Student: What is the target?

Tutor: An anti-sigma factor antagonist from Streptosporangiaceae, or possibly one domain of it. The site spans helices and neighbouring loops.

Student: Here is the target: MTMLSLTTTDHPAVTVITLDGEIDVLTADHLRQSIDQALARGRSRLVIDAAGLGFCDSGGLHTLIAGQRRATSAGGWLHLAHAHGYLQRLLELTQLIELFPRDPQLERLLRR

And the starting minibinder: MSERDRRPRYRLLRSPDAVIIAPLDPDDYDSLLFIYLRRPGRLADEFEVEEITEAEAREIAEEAERSLEAALEFLDRRR

Here is the predicted structure of the unmutated complex.
Amino acid sequence: MTMLSLTTTDHPAVTVITLDGEIDVLTADHLRQSIDQALARGRSRLVIDAAGLGFCDSGGLHTLIAGQRRATSAGGWLHLAHAHGYLQRLLELTQLIELFPRDPQLERLLRR
Amino acid sequence: MSERDRRPRYRLLRSPDAVIIAPLDPDDYDSLLFIYLRRPGRLADEFEVEEITEAEAREIAEEAERSLEAALEFLDRRR
Repeated sequence: MTMLSLTTTDHPAVTVITLDGEIDVLTADHLRQSIDQALARGRSRLVIDAAGLGFCDSGGLHTLIAGQRRATSAGGWLHLAHAHGYLQRLLELTQLIELFPRDPQLERLLRR
Repeated sequence: MSERDRRPRYRLLRSPDAVIIAPLDPDDYDSLLFIYLRRPGRLADEFEVEEITEAEAREIAEEAERSLEAALEFLDRRR
């Protein structure tokens, strides 16, 4: 089984979904469900912390894009923290970097 | 219609280990975004890049649903 662990933490200003493992067609739904659950609670300012993410494919990218659009439609936003490796490379190749603004203040708060 | 169909709408990125199709306009990503990779390999440092029409993107995606090798063979025949 592809391994993906998600931890969701509601802070006063934002909700952080922390990823550990890999996103592919088999695990992308877990991320989608976490995003959907946060939105259902009225949490529309989302940070996806990707420090522990080792792999991401098109299913992962589609989930992030759909989440970004849903968060924006709800009046919030979806940002990526600590994008690197595979995810960063894919965002560059597909020219999707601008859809996921960095938040340096939050990235410093979420260090390791 | 026919002018719209002939204009480039997508970017095709290709390496020996990957075929990636992404819309030229990020707002169009809902319609077609494909990433086919050899896993667990790493992404290549360089990709061949071509702007393609929607019809071309759909043909390549249909081949890629069979396999990465099918997509690469299809692309080789187009050249």

What does the site offer?

Tutor: Greasy side chains such as Leu61, Leu90 and Leu93, polar Ser58, and charges including Asp24, Arg69 and Arg89. All structures and binding effects here are computed estimates, awaiting experimental confirmation. Mutated residues are always the binder's, and their partners the target's.

Student: Take R11Q, D27N and R39H. Arg11 hydrogen-bonds to Leu93's backbone and touches Gln95, Asp27 pairs with Arg69, and Arg39 has no regular partner. Do they compromise binding?

Tutor: No, predicted binding about matches the start. Gln11 and Asn27 only graze the target, but the binder's Pro26 and Leu33 gain contacts with target Leu99 and Leu96, perhaps compensating.

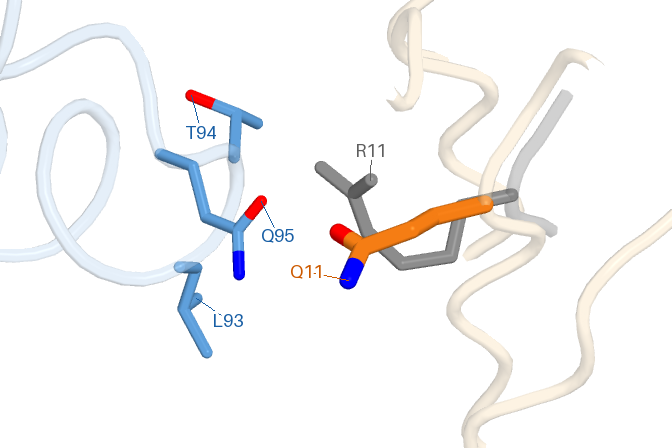
R11Q beside target Leu93, Thr94 and Gln95, with the old side chain gray, the new orange and target residues blue. In every panel, a dashed line is a polar contact in that particular model; the text goes by what most predictions agree on, which may be fewer bonds.

Student: Strand residue Ile20 brushes Leu90, Leu93 and Thr94. Does the I20F, R39M mutant lose affinity?

Tutor: Yes, predicted affinity falls sharply. No reliable bound arrangement emerges, so crowding by the phenylalanine ring is only a guess.

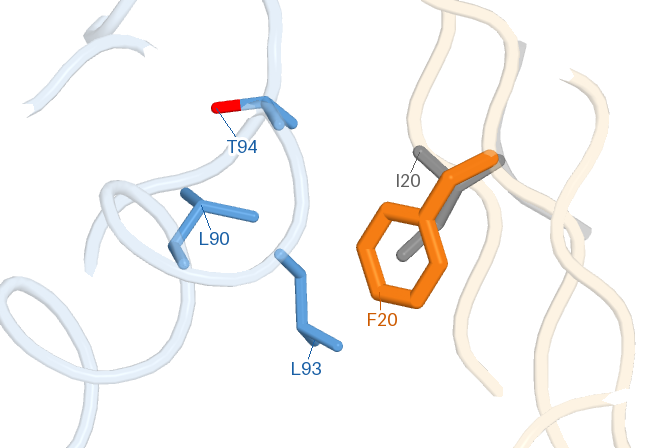
I20F with target Leu90, Leu93 and Thr94.

Student: Leu13 and Phe47 both rest on Leu93. Do L13W, R39K and F47W reduce affinity?

Tutor: Yes, they are predicted to reduce it. The docking is uncertain; two tryptophans may overcrowd Leu93, but no single mutation can be blamed.

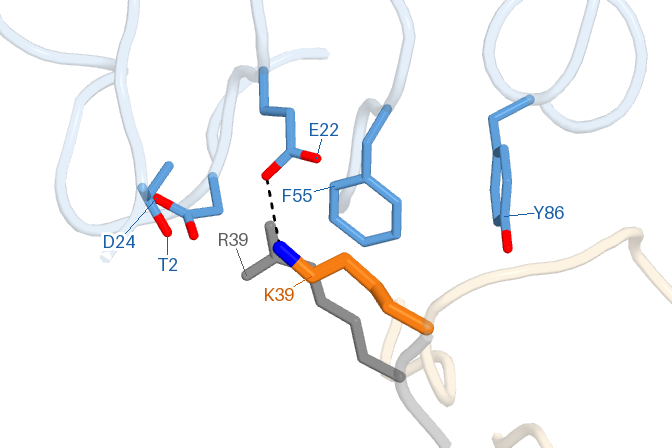
R39K with target Thr2, Glu22, Asp24, Phe55 and Tyr86.

Student: Next come L43Y, D45N and E46M. Leu43 nestles against Tyr86, Arg89, Leu90 and Leu93; Asp45 makes a backbone hydrogen bond with Arg89, which Glu46 skims. Is my colleague right that this mutant binds more poorly?

Tutor: Yes, far more poorly by prediction, without a trustworthy placement. Tyrosine may not fit leucine's niche, and removing acids near Arg89 could also hurt.

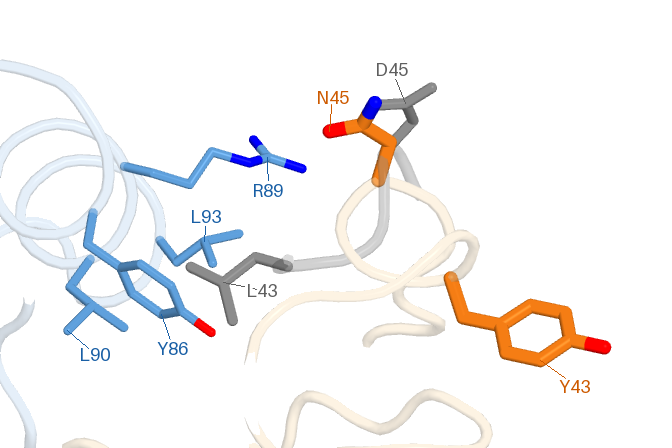
L43Y and D45N laid onto the earlier design's pose, with target Tyr86, Arg89, Leu90 and Leu93.

Student: D27Y replaces an Arg69 partner, and A44V a residue with a backbone bond to Arg89. Is binding lost?

Tutor: No, predicted binding is preserved, so the start remains the best design so far. Tyr27 lies against Glu98 and Leu99, perhaps offsetting the lost salt bridge and backbone bonds.

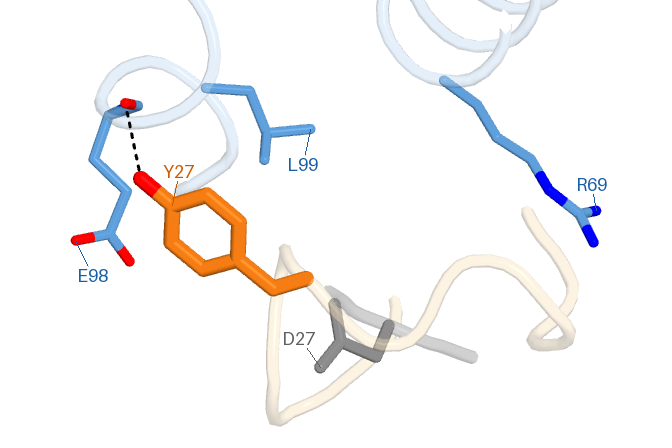
D27Y with target Arg69, Glu98 and Leu99.

Student: Ala22 sits against Thr94, and Leu33 against Leu61 and His62. Do A22M and L33V compromise binding?

Tutor: Yes, in the prediction. Met22 reaches Gln95, which the binder's Arg11 leaves. Val33 makes a backbone bond with His62 but loses leucine's packing, probably being too short.

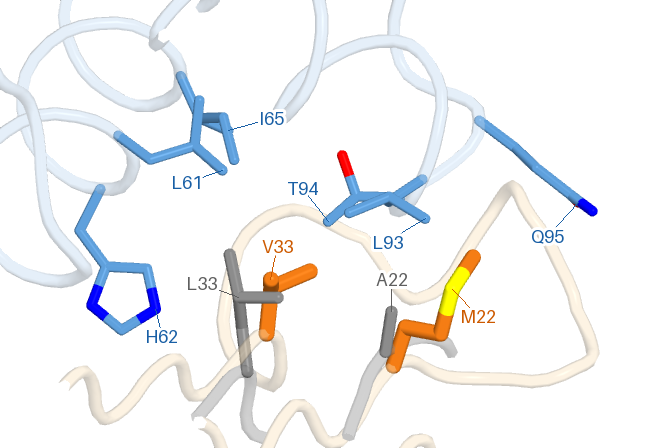
L33V and A22M with target Leu61, His62, Ile65, Leu93, Thr94 and Gln95.

Student: Neither Arg38 nor Arg39 holds the target steadily. Does the R38M, R39H mutant lose affinity?

Tutor: No, computed affinity is about the same. The replacements find no lasting partners either, so this loop seems to contribute little here.

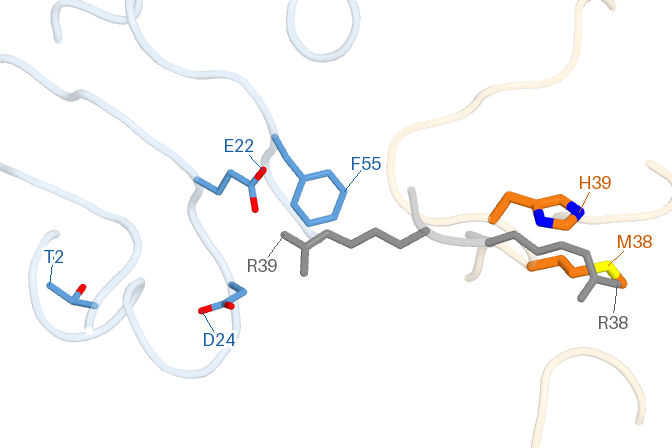
R39H and R38M with target Thr2, Glu22, Asp24 and Phe55.

Student: Strand residue Ile35 contacts Ser58, Leu61 and Leu90, while Phe47 meets Leu93. Do I35T and F47W reduce affinity?

Tutor: No, they raise predicted affinity, giving the best design so far. Thr35 hydrogen-bonds to Ser58's backbone, and Trp47 stays on Leu93. A small hydroxyl-bearing side chain plausibly suits this polar spot, though either mutation could be responsible.

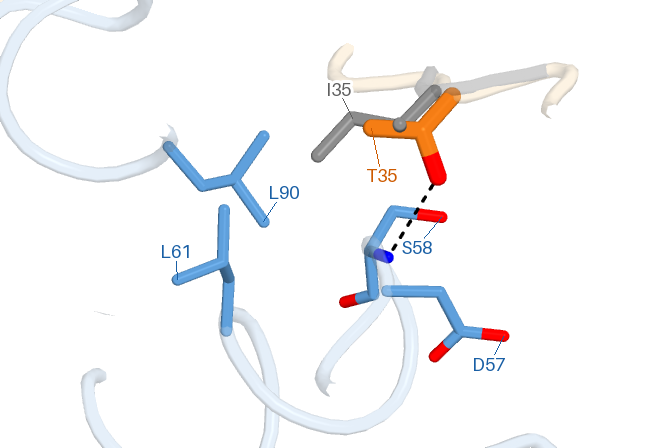
I35T with target Asp57, Ser58, Leu61 and Leu90.

Student: On that design, consider A22Y, R42K and A44I. Ala22 touches Thr94; Arg42 and Ala44 now just skim Tyr86 and Arg89, respectively. My colleague expects poorer binding. Do you?

Tutor: Yes, the prediction sides with your colleague. Tyr22 bonds to Leu93's backbone, while the binder's Arg11 loses that bond and its Gln95 contact. Like methionine, tyrosine may displace its neighbour.

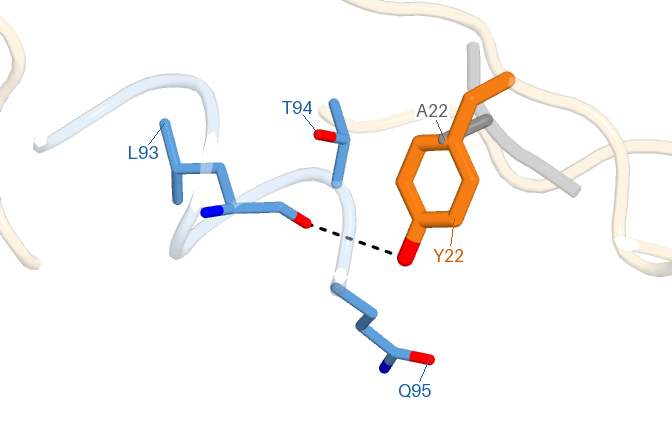
A22Y with target Leu93, Thr94 and Gln95.

Student: Asp30 forms a salt bridge with Arg69, and Leu43 leans on Tyr86, Arg89 and Leu90. Is binding lost with D30N and L43I?

Tutor: Yes, modelled binding declines. Neutral Asn30 cannot keep the salt bridge, and Ile43, branching nearer the backbone, misses Leu90. Either loss could matter.

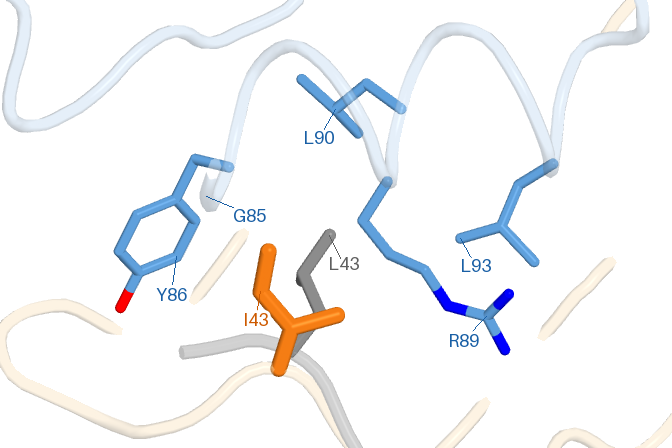
L43I with target Gly85, Tyr86, Arg89, Leu90 and Leu93.

Student: What about A22T, R38P and D45E? Ala22 meets Thr94, Arg38 is unengaged, and Asp45 has its backbone bond with Arg89. Do they compromise binding?

Tutor: No, this is a predicted improvement and becomes the best design so far. Thr22 hydrogen-bonds to Thr94's backbone, Pro38 makes a backbone bond with Tyr86, and Glu45 keeps Arg89. The binder's Leu37 also reaches Leu90. Proline may stiffen the loop in a useful shape, but the credit cannot be divided.

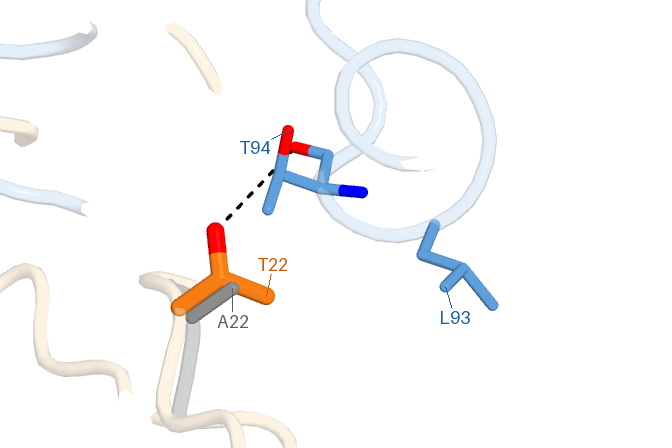
A22T with target Leu93 and Thr94.

Student: Asp30 pairs with Arg69, Phe34 grazes Ser58, and Pro38 bonds with Tyr86. Does the D30S, F34I, P38S mutant lose affinity?

Tutor: Yes, a great deal, as modelled. All three positions disengage, and the binder's Arg39 loses its recently acquired hold on Thr2 and Asp24. A lost charge and a looser loop are plausible causes.

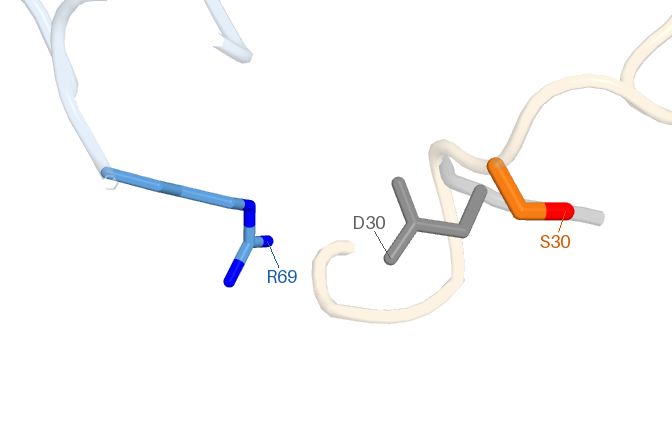
D30S with target Arg69.

Student: Asp28 in a loop, Tyr36 in a strand and Glu63 in the helix all lack stable target contacts. Do D28E, Y36H and E63M reduce affinity?

Tutor: No, computed affinity rises, making this the best design so far. The new residues stay off the target, and the binder's Asp27 even loses its backbone bond with Arg69. The contacts don't explain the gain.

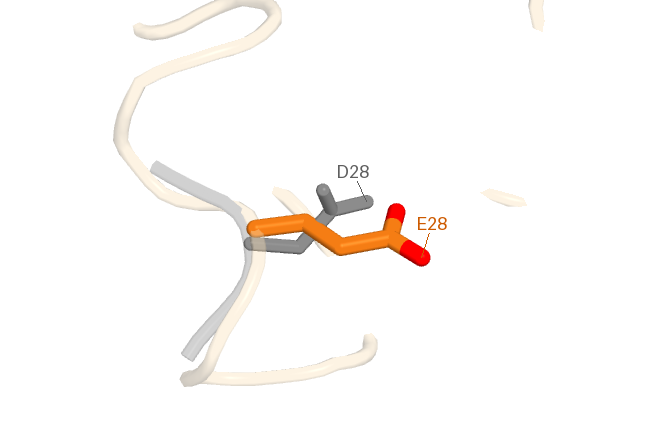
D28E, with no target residue close enough to draw.

Student: L43E and E45R change the leucine against Tyr86, Arg89 and Leu90, and the glutamate bonded to Arg89. Is my colleague right to suspect weaker binding?

Tutor: Yes, weaker binding is predicted. Glu43 retains only Arg89, Arg45 lets go, and the binder's Pro38 loses its Tyr86 bond. Glutamate probably suits the greasy niche poorly, and Arg45 may repel Arg89.

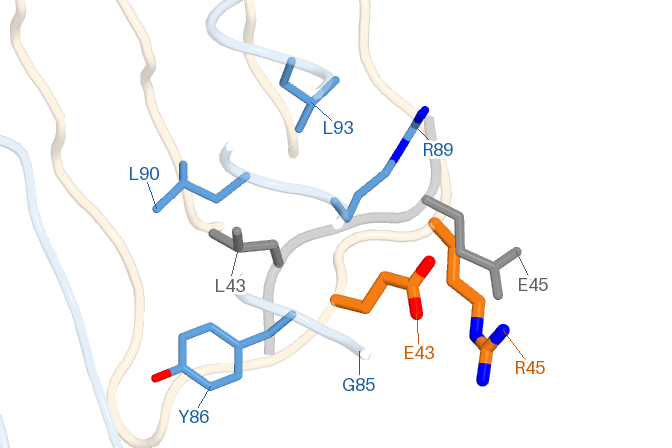
L43E and E45R with target Gly85, Tyr86, Arg89, Leu90 and Leu93.

Student: Thr35 hydrogen-bonds to Ser58 and Pro38 to Tyr86. Arg39 now bonds to Thr2, forms salt bridges with Glu22 and Asp24, and touches Phe55. Is binding lost with T35W, P38Y and R39P?

Tutor: Yes, predicted binding drops steeply. Trp35 spreads over Asp57, Ser58, Leu61 and Leu90 without threonine's hydrogen bonds, while Tyr38 and Pro39 detach. Added bulk apparently cannot replace that polar network.

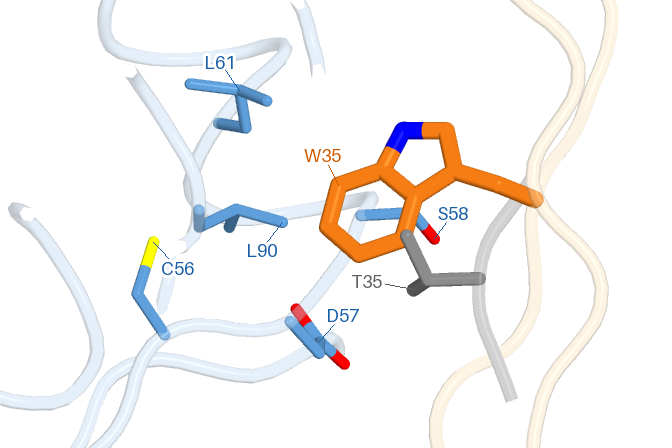
T35W with target Cys56, Asp57, Ser58, Leu61 and Leu90.

Student: Leu33 lies against Leu61 and His62, with a backbone bond to the latter, and Trp47 covers Leu93. Do L33K and W47F compromise binding?

Tutor: Yes, severely in the prediction. Lys33 disengages, and although Phe47 still meets Leu93, the binder's Ile20 no longer does. Phenylalanine served in the starting design, so I suspect mainly the charge placed beside greasy Leu61.

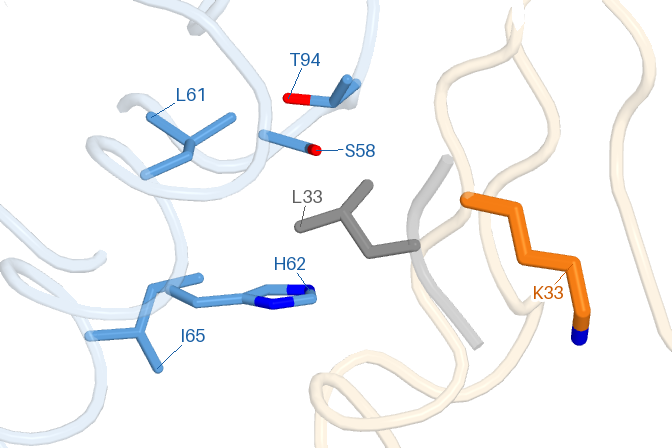
L33K with target Ser58, Leu61, His62, Ile65 and Thr94.

Student: Which design comes out best overall?

Tutor: The one carrying I35T, F47W, A22T, R38P, D45E, D28E, Y36H and E63M. It is predicted to bind far better than the start, with a confidently modelled interface.

Its sequence is: MSERDRRPRYRLLRSPDAVIITPLDPDEYDSLLFTHLPRPGRLAEEWEVEEITEAEAREIAEMAERSLEAALEFLDRRR

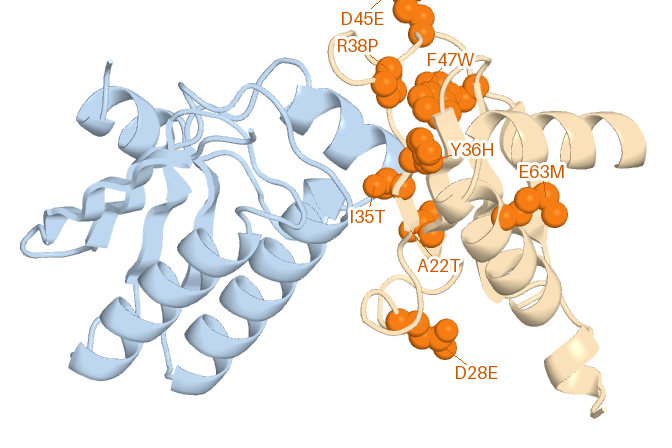
The whole final complex, with the target pale blue, the binder pale orange and side chains differing from the start as orange spheres.

Student: So what does this target want from a binder?

Tutor: The predictions favor hydrophobic cover: the binder's Leu13, Ile20 and Trp47 on target Leu93, Leu33 on Leu61 and His62, Tyr29 on Ile65, and Leu37 and Leu43 on Tyr86 and Leu90. Around that they favor matched polar groups: the binder's Thr35 at target Ser58, Asp30 at Arg69, Arg11 at Gln95, and Arg39 at Glu22 and Asp24, with backbone bonds from Pro38 to Tyr86 and Glu45 to Arg89.

They disfavor bulk at binder positions 22 and 35, replacing the leucines at 33 and 43, especially with charges, and removing the acid at 30. Since the mutations all come in groups, each of these preferences is an inference.